# Antibody variants against the Tir chaperone CesT

The target is the Tir chaperone protein (CesT) from Variovorax, possibly a single domain of it. The binding site spans two helical stretches and the strands beside them, with a hydrophobic middle and charged edges.

Target sequence: MSEARSPWREQFIDLALELRRQAGKPAASFQDAPDAPIGMKFHLDGVLFQVTHLDGTGTAADRFLLRCHFGPMPADQMDDALEQALSLNLGMARSGSGVLGIDESLDHLVYSCFVSLRGATHENISEALGDLARLAHEWRAAHAVTLH

Starting antibody Fv: VH: DVQLQESGPSLVKPSQTLSLTCSVTGDSIDSRQLSWIRKFPGNRLEYMGYVLTGFFEVYNPSLKSRISITRDTSKNQYYLDLNSVTTEDTATYYCANIYDFYWGQGTLVTVSA VL: DIVLTQSPATLSVTPGNSVSLSCRASQSVSNYLHWYQQKSHESPRLLIKAASTLESGIPSRFSGSGSGTDFTLSINSVETEDFGMYFCQQKNFLRVTFGGGTKLEIK

Predicted starting complex, target first:
């Protein structure tokens, strides 16, 4: 019985499966745990993304967490990369946008934000992911030259 | 193809807010990047700010909190607001996508009493 | 943060001669340096992207070179339509700066 799933959780699942299909991944299913986080990882243009629908019963059920991995932290330019990220975070706090942080397991710079499910379609989400992937590549290029 | 067109007042009084519109055709604005750039009378170019809608809003620190870039998805338009203008803000204002190298034709704004 | 210094500020040339315009960055920008031409009452026109890649539709007399901090735009055999302003531009992720420009004018 799926009576415990919110309509938002179901919309997230439909979106995630379509993004997975577009990424060329085989069909999959999510755990039937309506109040637990569910999510998936995939690549677009060589950029790792993760989408997570947190607790589907709370006041944030109408949104999902998006993480975009810009790339590995540059060991020989760590201070510059950290300063840049902190400066951007301060600017983004004005608008309530996402945040830059480090994924400790991969040592990656990661952009995290909430994305509304209201009016979300796989078309407009895929386009946004493409733009984020372009930014990730630009960040990698700006630091990959120095990472040699 | 993408086309960018700036519009708004050509004359603004000091201490007022300068408000400009960038109309975008040929691509969806929902996931597009947009920048504002201005050219001063001495031919100096200044980068003002960048928006990736819903994700990044980054402004030139020299403009501090005077600048805001917003958008209206239903109209495919971006807006520039620059508060508390002075005669030093007289410039030609461009909207642009500097990743794909699209520039609008620019609009001259004069700030004078 | 990254300052681009263009020199000379003004360059006078007789058509048919060749010129080089300099853009120097205060820190390395790798090859993420672009060159624009801007004539009076026009929008900037991209000439060279990524230091040396000639944009489609730009005459082959234009070329770019350099990396890191020192970049050059070369115009072989200047033509009368080449007079105007030339700007370099860099992008370090979300930070964008422009050079002060070089005015190319008839001698």
């Amino acid at each position: 019985m799926s009576e415990a799933r919110s309509p938002w959780r179901e919309q997230f699942i439909d979106l995630a499966l379509e993004l997975r299909r577009q990424a060329g991944k085989p069909a999959a299913s999510f755990q039937d745990a309506p109040d637990a986080p569910i999510g998936m990882k995939f690549h677009l243009d060589g950029v790792l993304f993760q989408v997570t629908h947190l607790d589907g019963t709370g006041t944030a059920a109408d949104r999902f967490l998006l993480r975009c991995h810009f790339g590995p932290m540059p060991a020989d330019q760590m201070d510059d990369a950290l300063e840049q990220a902190l400066s951007l975070n301060l600017g983004m706090a004005r608008s309530g946008s996402g945040v830059l942080g480090i994924d400790e397991s991969l040592d990656h710079l990661v952009y995290s934000c909430f994305v509304s499910l209201r009016g979300a379609t796989h078309e407009n989400i895929s386009e946004a992911l493409g733009d984020l992937a372009r930014l990730a590549h630009e960040w990698r290029a700006a630091h990959a030259v120095t990472l040699h | 193809d993408v086309q960018l067109q700036e519009s708004g007042p050509s004359l603004v009084k000091p201490s007022q807010t300068l408000s400009l519109t960038c109309s975008v055709t040929g691509d969806s604005i929902d996931s597009r990047q947009l920048s504002w750039i201005r050219k001063f009378p001495g031919n100096r170019l200044e980068y003002m700010g960048y928006v990736l809608t819903g994700f990044f809003e980054v402004y030139n620190p020299s403009l501090k909190s005077r600048i805001s870039i917003t958008r209206d998805t239903s109209k495919n338009q971006y807006y520039l607001d620059l508060n508390s203008v002075t005669t030093e803000d007289t410039a030609t204002y461009y909207c642009a996508n500097i990743y794909d190298f699209y520039w609008g034709q620019g609009t001259l704004v004069t700030v004078s009493a | 943060d990254i300052v681009l210094t263009q020199s000379p500020a003004t360059l006078s040339v007789t058509p048919g001669n060749s010129v080089s315009l300099s853009c120097r960055a205060s820190q390395s920008v790798s090859n993420y340096l672009h060159w624009y031409q801007q004539k009076s009452h026009e929008s900037p026109r991209l000439l060279i992207k990524a230091a040396s890649t000639l944009e489609s539709g730009i005459p082959s007399r234009f070329s770019g070179s350099g990396s890191g901090t020192d970049f050059t735009l070369s115009i072989n055999s200047v033509e009368t339509e080449d007079f105007g302003m030339y700007f370099c531009q860099q992008k370090n992720f979300l930070r964008v700066t422009f050079g002060g420009g070089t005015k190319l004018e008839i001698k």

All structures and outcomes here come from computational prediction, and none is measured. Numbering runs sequentially along each chain. Antibody residues are marked heavy or light, and unmarked residues belong to the target. Each variant is built on, and compared with, the best design so far.

## CDR-H2 and the hydrophobic middle

With heavy Y50H + light F93V, the predicted association with the target deteriorates sharply. Light Phe93 starts out against Phe70, Gln84, Leu88, Leu135 and Trp139, while heavy Tyr50 only grazes Leu135. The variant has no reliable pose. Valine may be too small to replace that ring, though the two mutations cannot be separated.

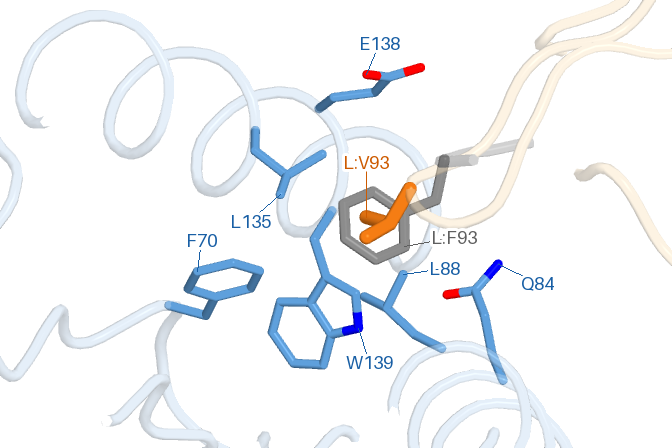
Light F93V near target Phe70, Leu88, Leu135 and Trp139, with the old side chain gray, the new one orange and target residues blue. Only one of the repeated predictions is pictured each time, with dashes for its possible hydrogen bonds; some don't hold up in repeat predictions, and the text doesn't count them.

The heavy Y59W + D100H variant is predicted to bind far worse. In the starting design, heavy Tyr59 rests on Arg94 and heavy Asp100 just reaches Arg134. One mutation adds bulk and the other removes a negative charge near an arginine, but without a credible complex the cause stays open.

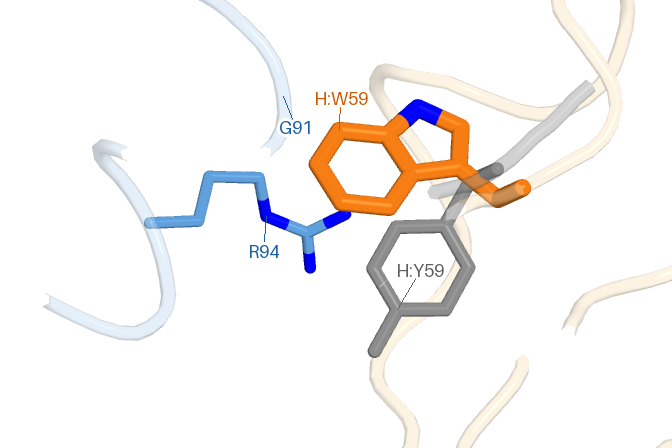
Heavy Y59W beside target Gly91 and Arg94.

Provided heavy L52A + E57I + V58L are present, the binder's hold is expected to tighten. Heavy Ala52 gives up most of the leucine's contact with Asp131. Heavy Ile57 lies on Ser95, as the glutamate did, and adds backbone hydrogen bonds to Ser95 and Ser97. The longer heavy Leu58 reaches Gly91 as well as Leu88.

Elsewhere, heavy Arg32 gains a salt bridge to Glu127 and heavy Tyr50 settles on Leu135, while heavy Phe55 and Phe56 lose some packing. The loop seems to reseat as a whole, and all three mutations carry forward.

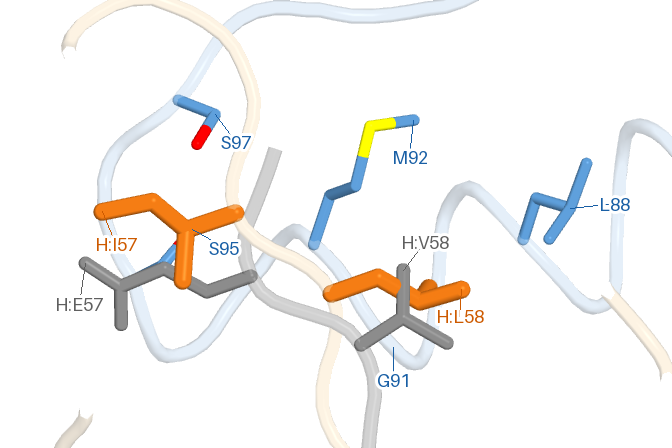
Heavy E57I + V58L with target Leu88, Gly91, Met92, Ser95 and Ser97.

## The loops along the two helices

With heavy Y59E + light Y32S + light F93L, the modelled association becomes much weaker. Heavy Tyr59 had lain along Arg94 and Ser95, light Tyr32 against Ala142, and light Phe93 in its hydrophobic pocket. Losing three aromatic rings together plausibly removes too much contact surface, and no dependable pose emerges.

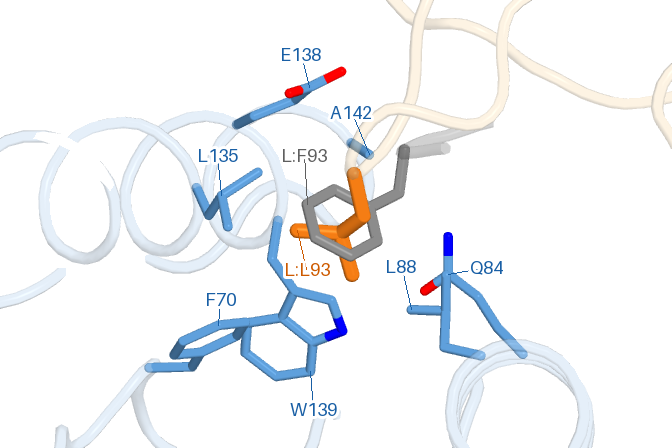
Light F93L among target Phe70, Leu88, Leu135 and Trp139.

The light L94S + R95L variant is computed to bind far worse. Light Leu94 had touched Leu135, and light Arg95 had leaned on Gln84. Serine puts a small polar group where two leucines met, which may be costly, but the variant cannot be placed with confidence.

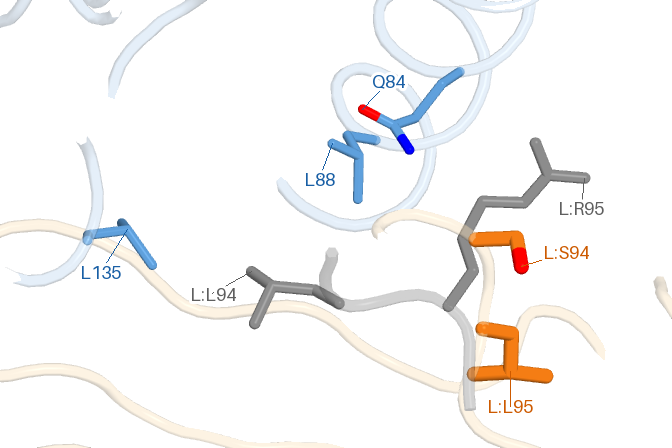
Light L94S + R95L, laid onto the earlier design's pose, near target Gln84, Leu88 and Leu135.

Given heavy R32E + A52W + Y99I, the predicted hold loosens greatly, leaving no convincing pose. Heavy Arg32 had formed salt bridges with Glu127 and Asp131, which a glutamate would be expected to repel. Tryptophan may also crowd the space by Asp131 and Leu135, and isoleucine removes the heavy Tyr99 ring from Glu138. Any of these could contribute.

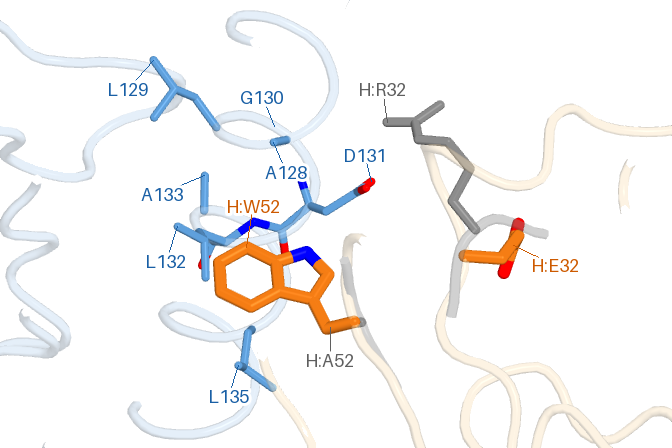
Heavy A52W + R32E, laid onto the earlier design's pose, along target Ala128, Asp131, Leu132 and Leu135.

With light R95L alone, the predicted association improves. Where arginine touched only Gln84, leucine lies across Gln84, Ser87 and Leu88, and heavy Asp100 gains a salt bridge to Arg134. A compact nonpolar side chain appears to suit this uncharged patch of helix. The mutation is kept, and the earlier loss with light L94S + R95L now points to the serine or to the combination.

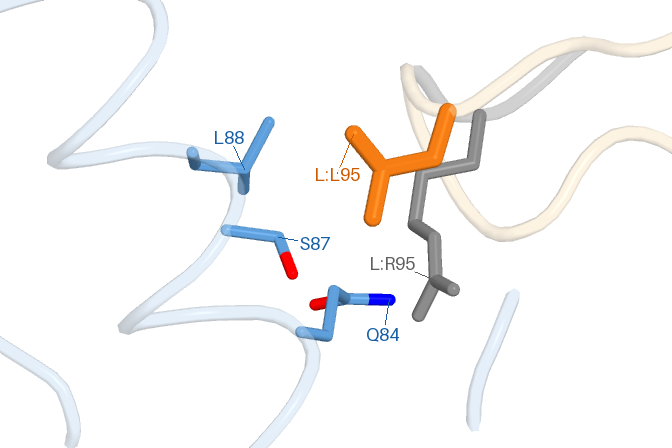
Light R95L against target Gln84, Ser87 and Leu88.

The heavy I57T + light Y32W + light F93Y variant binds far worse in the prediction. It alters the residue on Ser95, enlarges the ring beside Ala142 and adds a hydroxyl to the ring facing Phe70 and Trp139. Burying that hydroxyl could be unfavorable, but no trustworthy pose is available to show it.

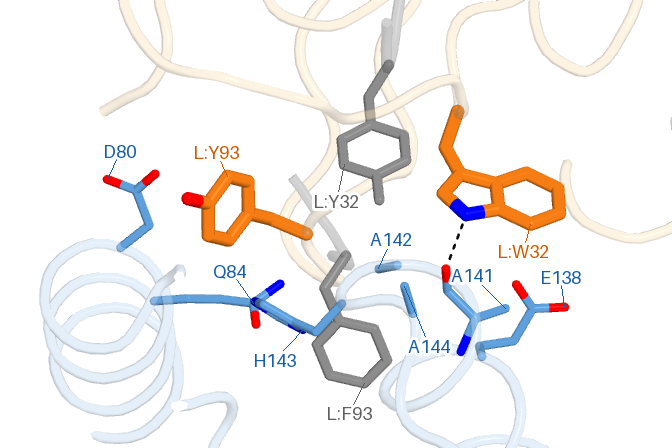
Light F93Y + Y32W with target Gln84, Glu138, Ala141 and Ala142.

Provided heavy D100Q + light L94G are present, the hold is expected to loosen severely. Glutamine cannot keep the salt bridge from heavy Asp100 to Arg134. Glycine removes the side chain that met Leu135 and may make CDR-L3 more flexible. The model finds no settled arrangement, so their shares are unknown.

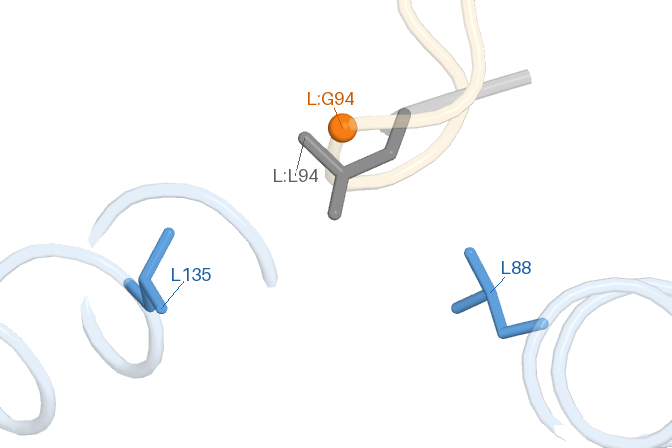
Light L94G near target Leu88 and Leu135.

With light Y32H + N92R, the modelled association strengthens. Light His32 keeps the tyrosine's contact with Ala142 and adds a hydrogen bond to its backbone. Light Arg92 trades the asparagine's hydrogen bond to Gln84 for a salt bridge to Asp80. A long, positive side chain is a plausible match for this acidic edge, though either mutation could supply the gain. Both are retained.

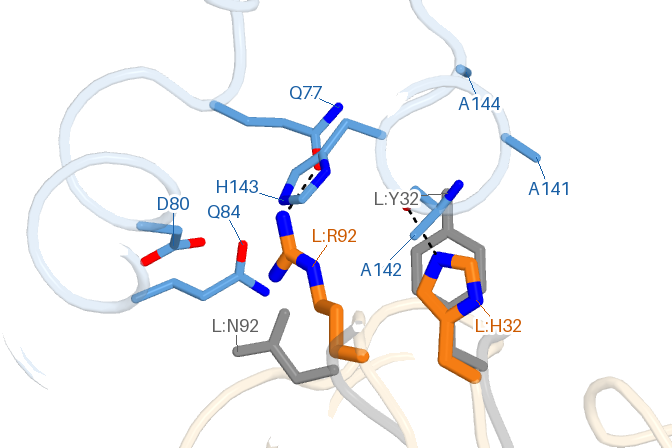
Light Y32H + N92R with target Asp80, Gln84 and Ala142.

## The heavy-chain loops, the strands and the rim

The heavy F55L + Y99F variant is predicted to bind better. Heavy Leu55 keeps the backbone hydrogen bond to Tyr111 and the packing on Val115 and Ala128, but no longer reaches Leu66, Cys113 or Ile125. Heavy Phe99 stays on Glu138 and now also meets Leu135, a nonpolar neighbor that may favor a ring without a hydroxyl.

Light Arg92 adds a salt bridge to Glu83, while a few contacts lapse, including light His32 with Ala142. The contacts do not clearly explain the net gain. This pair joins the best design so far.

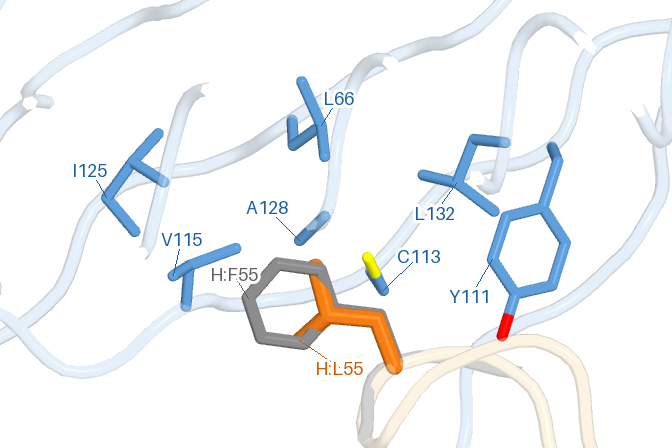
Heavy F55L with target Leu66, Tyr111, Cys113, Val115 and Ala128.

Given heavy R32L + F56Y + I57R, the computed hold is much looser, with no reliable pose. Leucine cannot make the salt bridges of heavy Arg32 to Glu127 and Asp131. Tyrosine brings a hydroxyl to where heavy Phe56 sat among Met92, Tyr111, Leu132 and Leu135, and arginine puts a charge by Ser95. Each is a possible liability, and none is isolated.

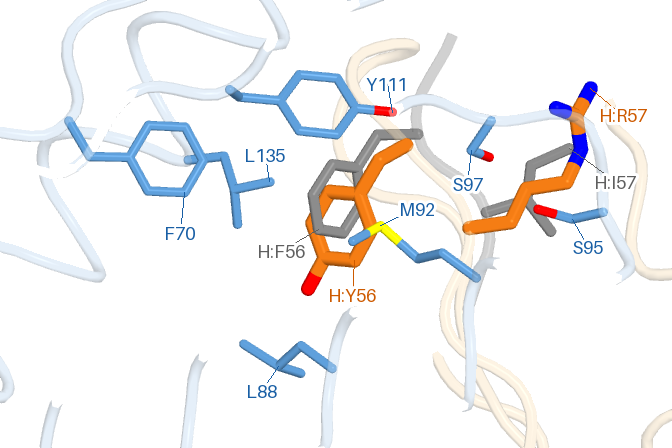
Heavy F56Y + I57R, laid onto the earlier design's pose, near target Met92, Ser95, Tyr111 and Leu135.

With heavy D30I + light L94M, the predicted association weakens. Light Met94 lies on Leu88 just as the leucine did, whereas heavy Ile30 makes no lasting contact in place of the aspartate's salt bridge to Arg134. Light Arg92 also loses Glu83. Some new packing appears elsewhere, but it seemingly does not repay the lost charge pairs.

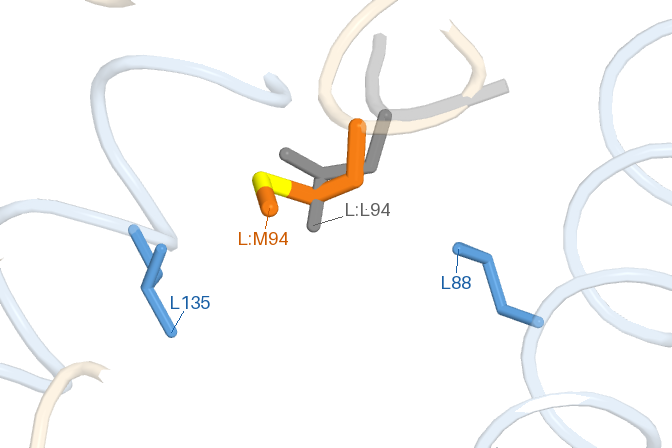
Light L94M beside target Leu88 and Leu135.

The heavy L58V + heavy F99Y + light L95R variant, which restores three starting residues, is modelled to bind far worse. Heavy Val58 touches the same residues as the leucine, but heavy Tyr99 loses Leu135. Light Arg95 leaves Gln84, Ser87 and Leu88 for a salt bridge with Glu83. That new bridge appears a poor exchange for nonpolar packing, consistent with the result for light R95L alone.

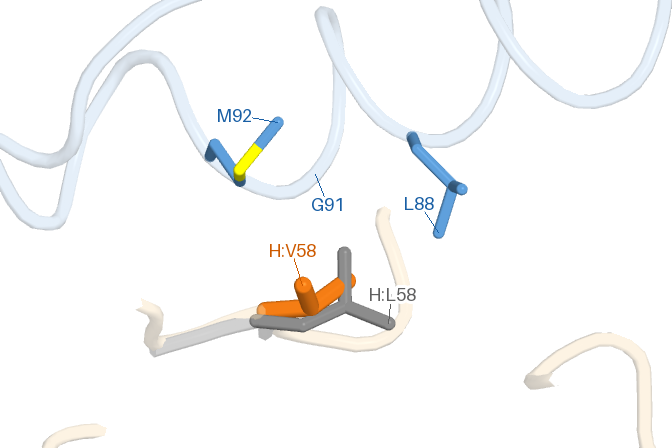
Heavy L58V against target Leu88, Gly91 and Met92.

## CDR-L3 and the pocket between the helices

Provided light R92Q + F93Y are present, the hold is expected to loosen. Light Gln92 makes a backbone hydrogen bond to Gln84 but forfeits the salt bridges to Asp80 and Glu83. Light Tyr93 stays in the pocket against Phe70, Leu88, Glu138 and Trp139, exchanging packing on Leu135 for a hydrogen bond to its backbone. The new hydrogen bonds apparently fall short of what they replace.

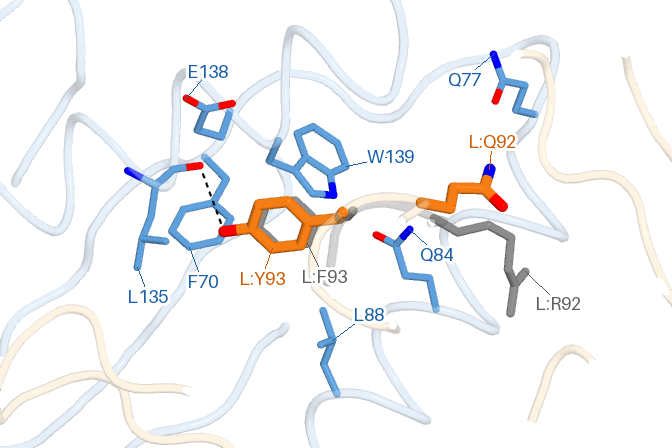
Light F93Y + R92Q with target Phe70, Gln84, Leu88, Leu135 and Trp139.

With light F93I alone, the predicted association deteriorates steeply. Isoleucine touches only Gln84, abandoning Phe70, Leu88, Leu135, Glu138 and Trp139. Hydrophobicity alone seems insufficient here: the pocket probably needs the reach and flat face of a ring, which would also fit the variants carrying valine or leucine.

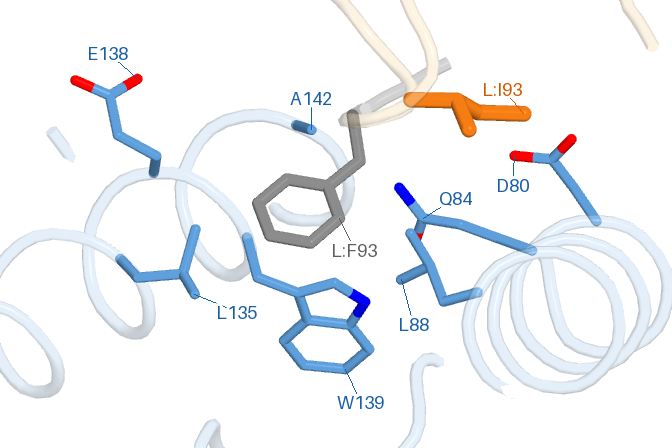
Light F93I with target Gln84, Leu88, Leu135 and Trp139.

The light F93Y variant is also predicted to bind far worse. The tyrosine lies outside the pocket, against Ala81, Gln84 and His143, and hydrogen-bonds to Gln77. Light Arg92 loses its bridge to Glu83. Since tyrosine did fit alongside light R92Q, the hydroxyl seems to make the seating less dependable without ruling it out. Why that pair loses less is unclear.

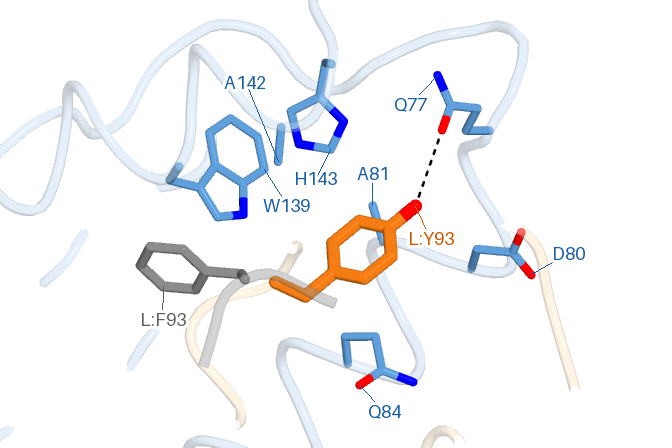
Light F93Y with target Gln77, Ala81, Gln84, Trp139 and His143.

## The interface as a whole

The best design overall carries heavy L52A + F55L + E57I + V58L + Y99F and light Y32H + N92R + R95L. It has a confidently modelled interface and is predicted to bind far better than the starting antibody.

Final sequence: VH: DVQLQESGPSLVKPSQTLSLTCSVTGDSIDSRQLSWIRKFPGNRLEYMGYVATGLFILYNPSLKSRISITRDTSKNQYYLDLNSVTTEDTATYYCANIFDFYWGQGTLVTVSA VL: DIVLTQSPATLSVTPGNSVSLSCRASQSVSNHLHWYQQKSHESPRLLIKAASTLESGIPSRFSGSGSGTDFTLSINSVETEDFGMYFCQQKRFLLVTFGGGTKLEIK

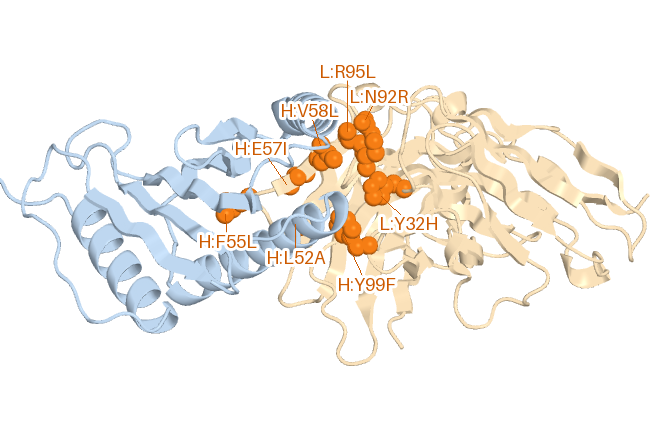
The final complex, with the target pale blue, the binder pale orange and side chains that differ from the start as orange spheres.

The predictions favor nonpolar side chains across the middle of this site. The clearest evidence is for phenylalanine at light 93, in the pocket lined by Phe70, Leu88, Leu135 and Trp139, and leucine at light 95, across Gln84, Ser87 and Leu88. Light Leu94 and heavy Leu55, Phe56, Leu58 and Phe99 extend that surface, while heavy Ile57 and Tyr59 lie by Ser95 and make backbone hydrogen bonds. Support for these comes only from contacts and combined mutations.

At the rim, the predictions favor complementary charges, again on evidence from combined mutations: heavy Arg32 against Glu127 and Asp131, light Arg92 against Asp80 and Glu83, and heavy Asp30 against Arg134. They disfavor aliphatic residues or tyrosine at light 93 and arginine at light 95. More tentatively, they argue against shrinking light Leu94 or giving up the charge pairs at the rim.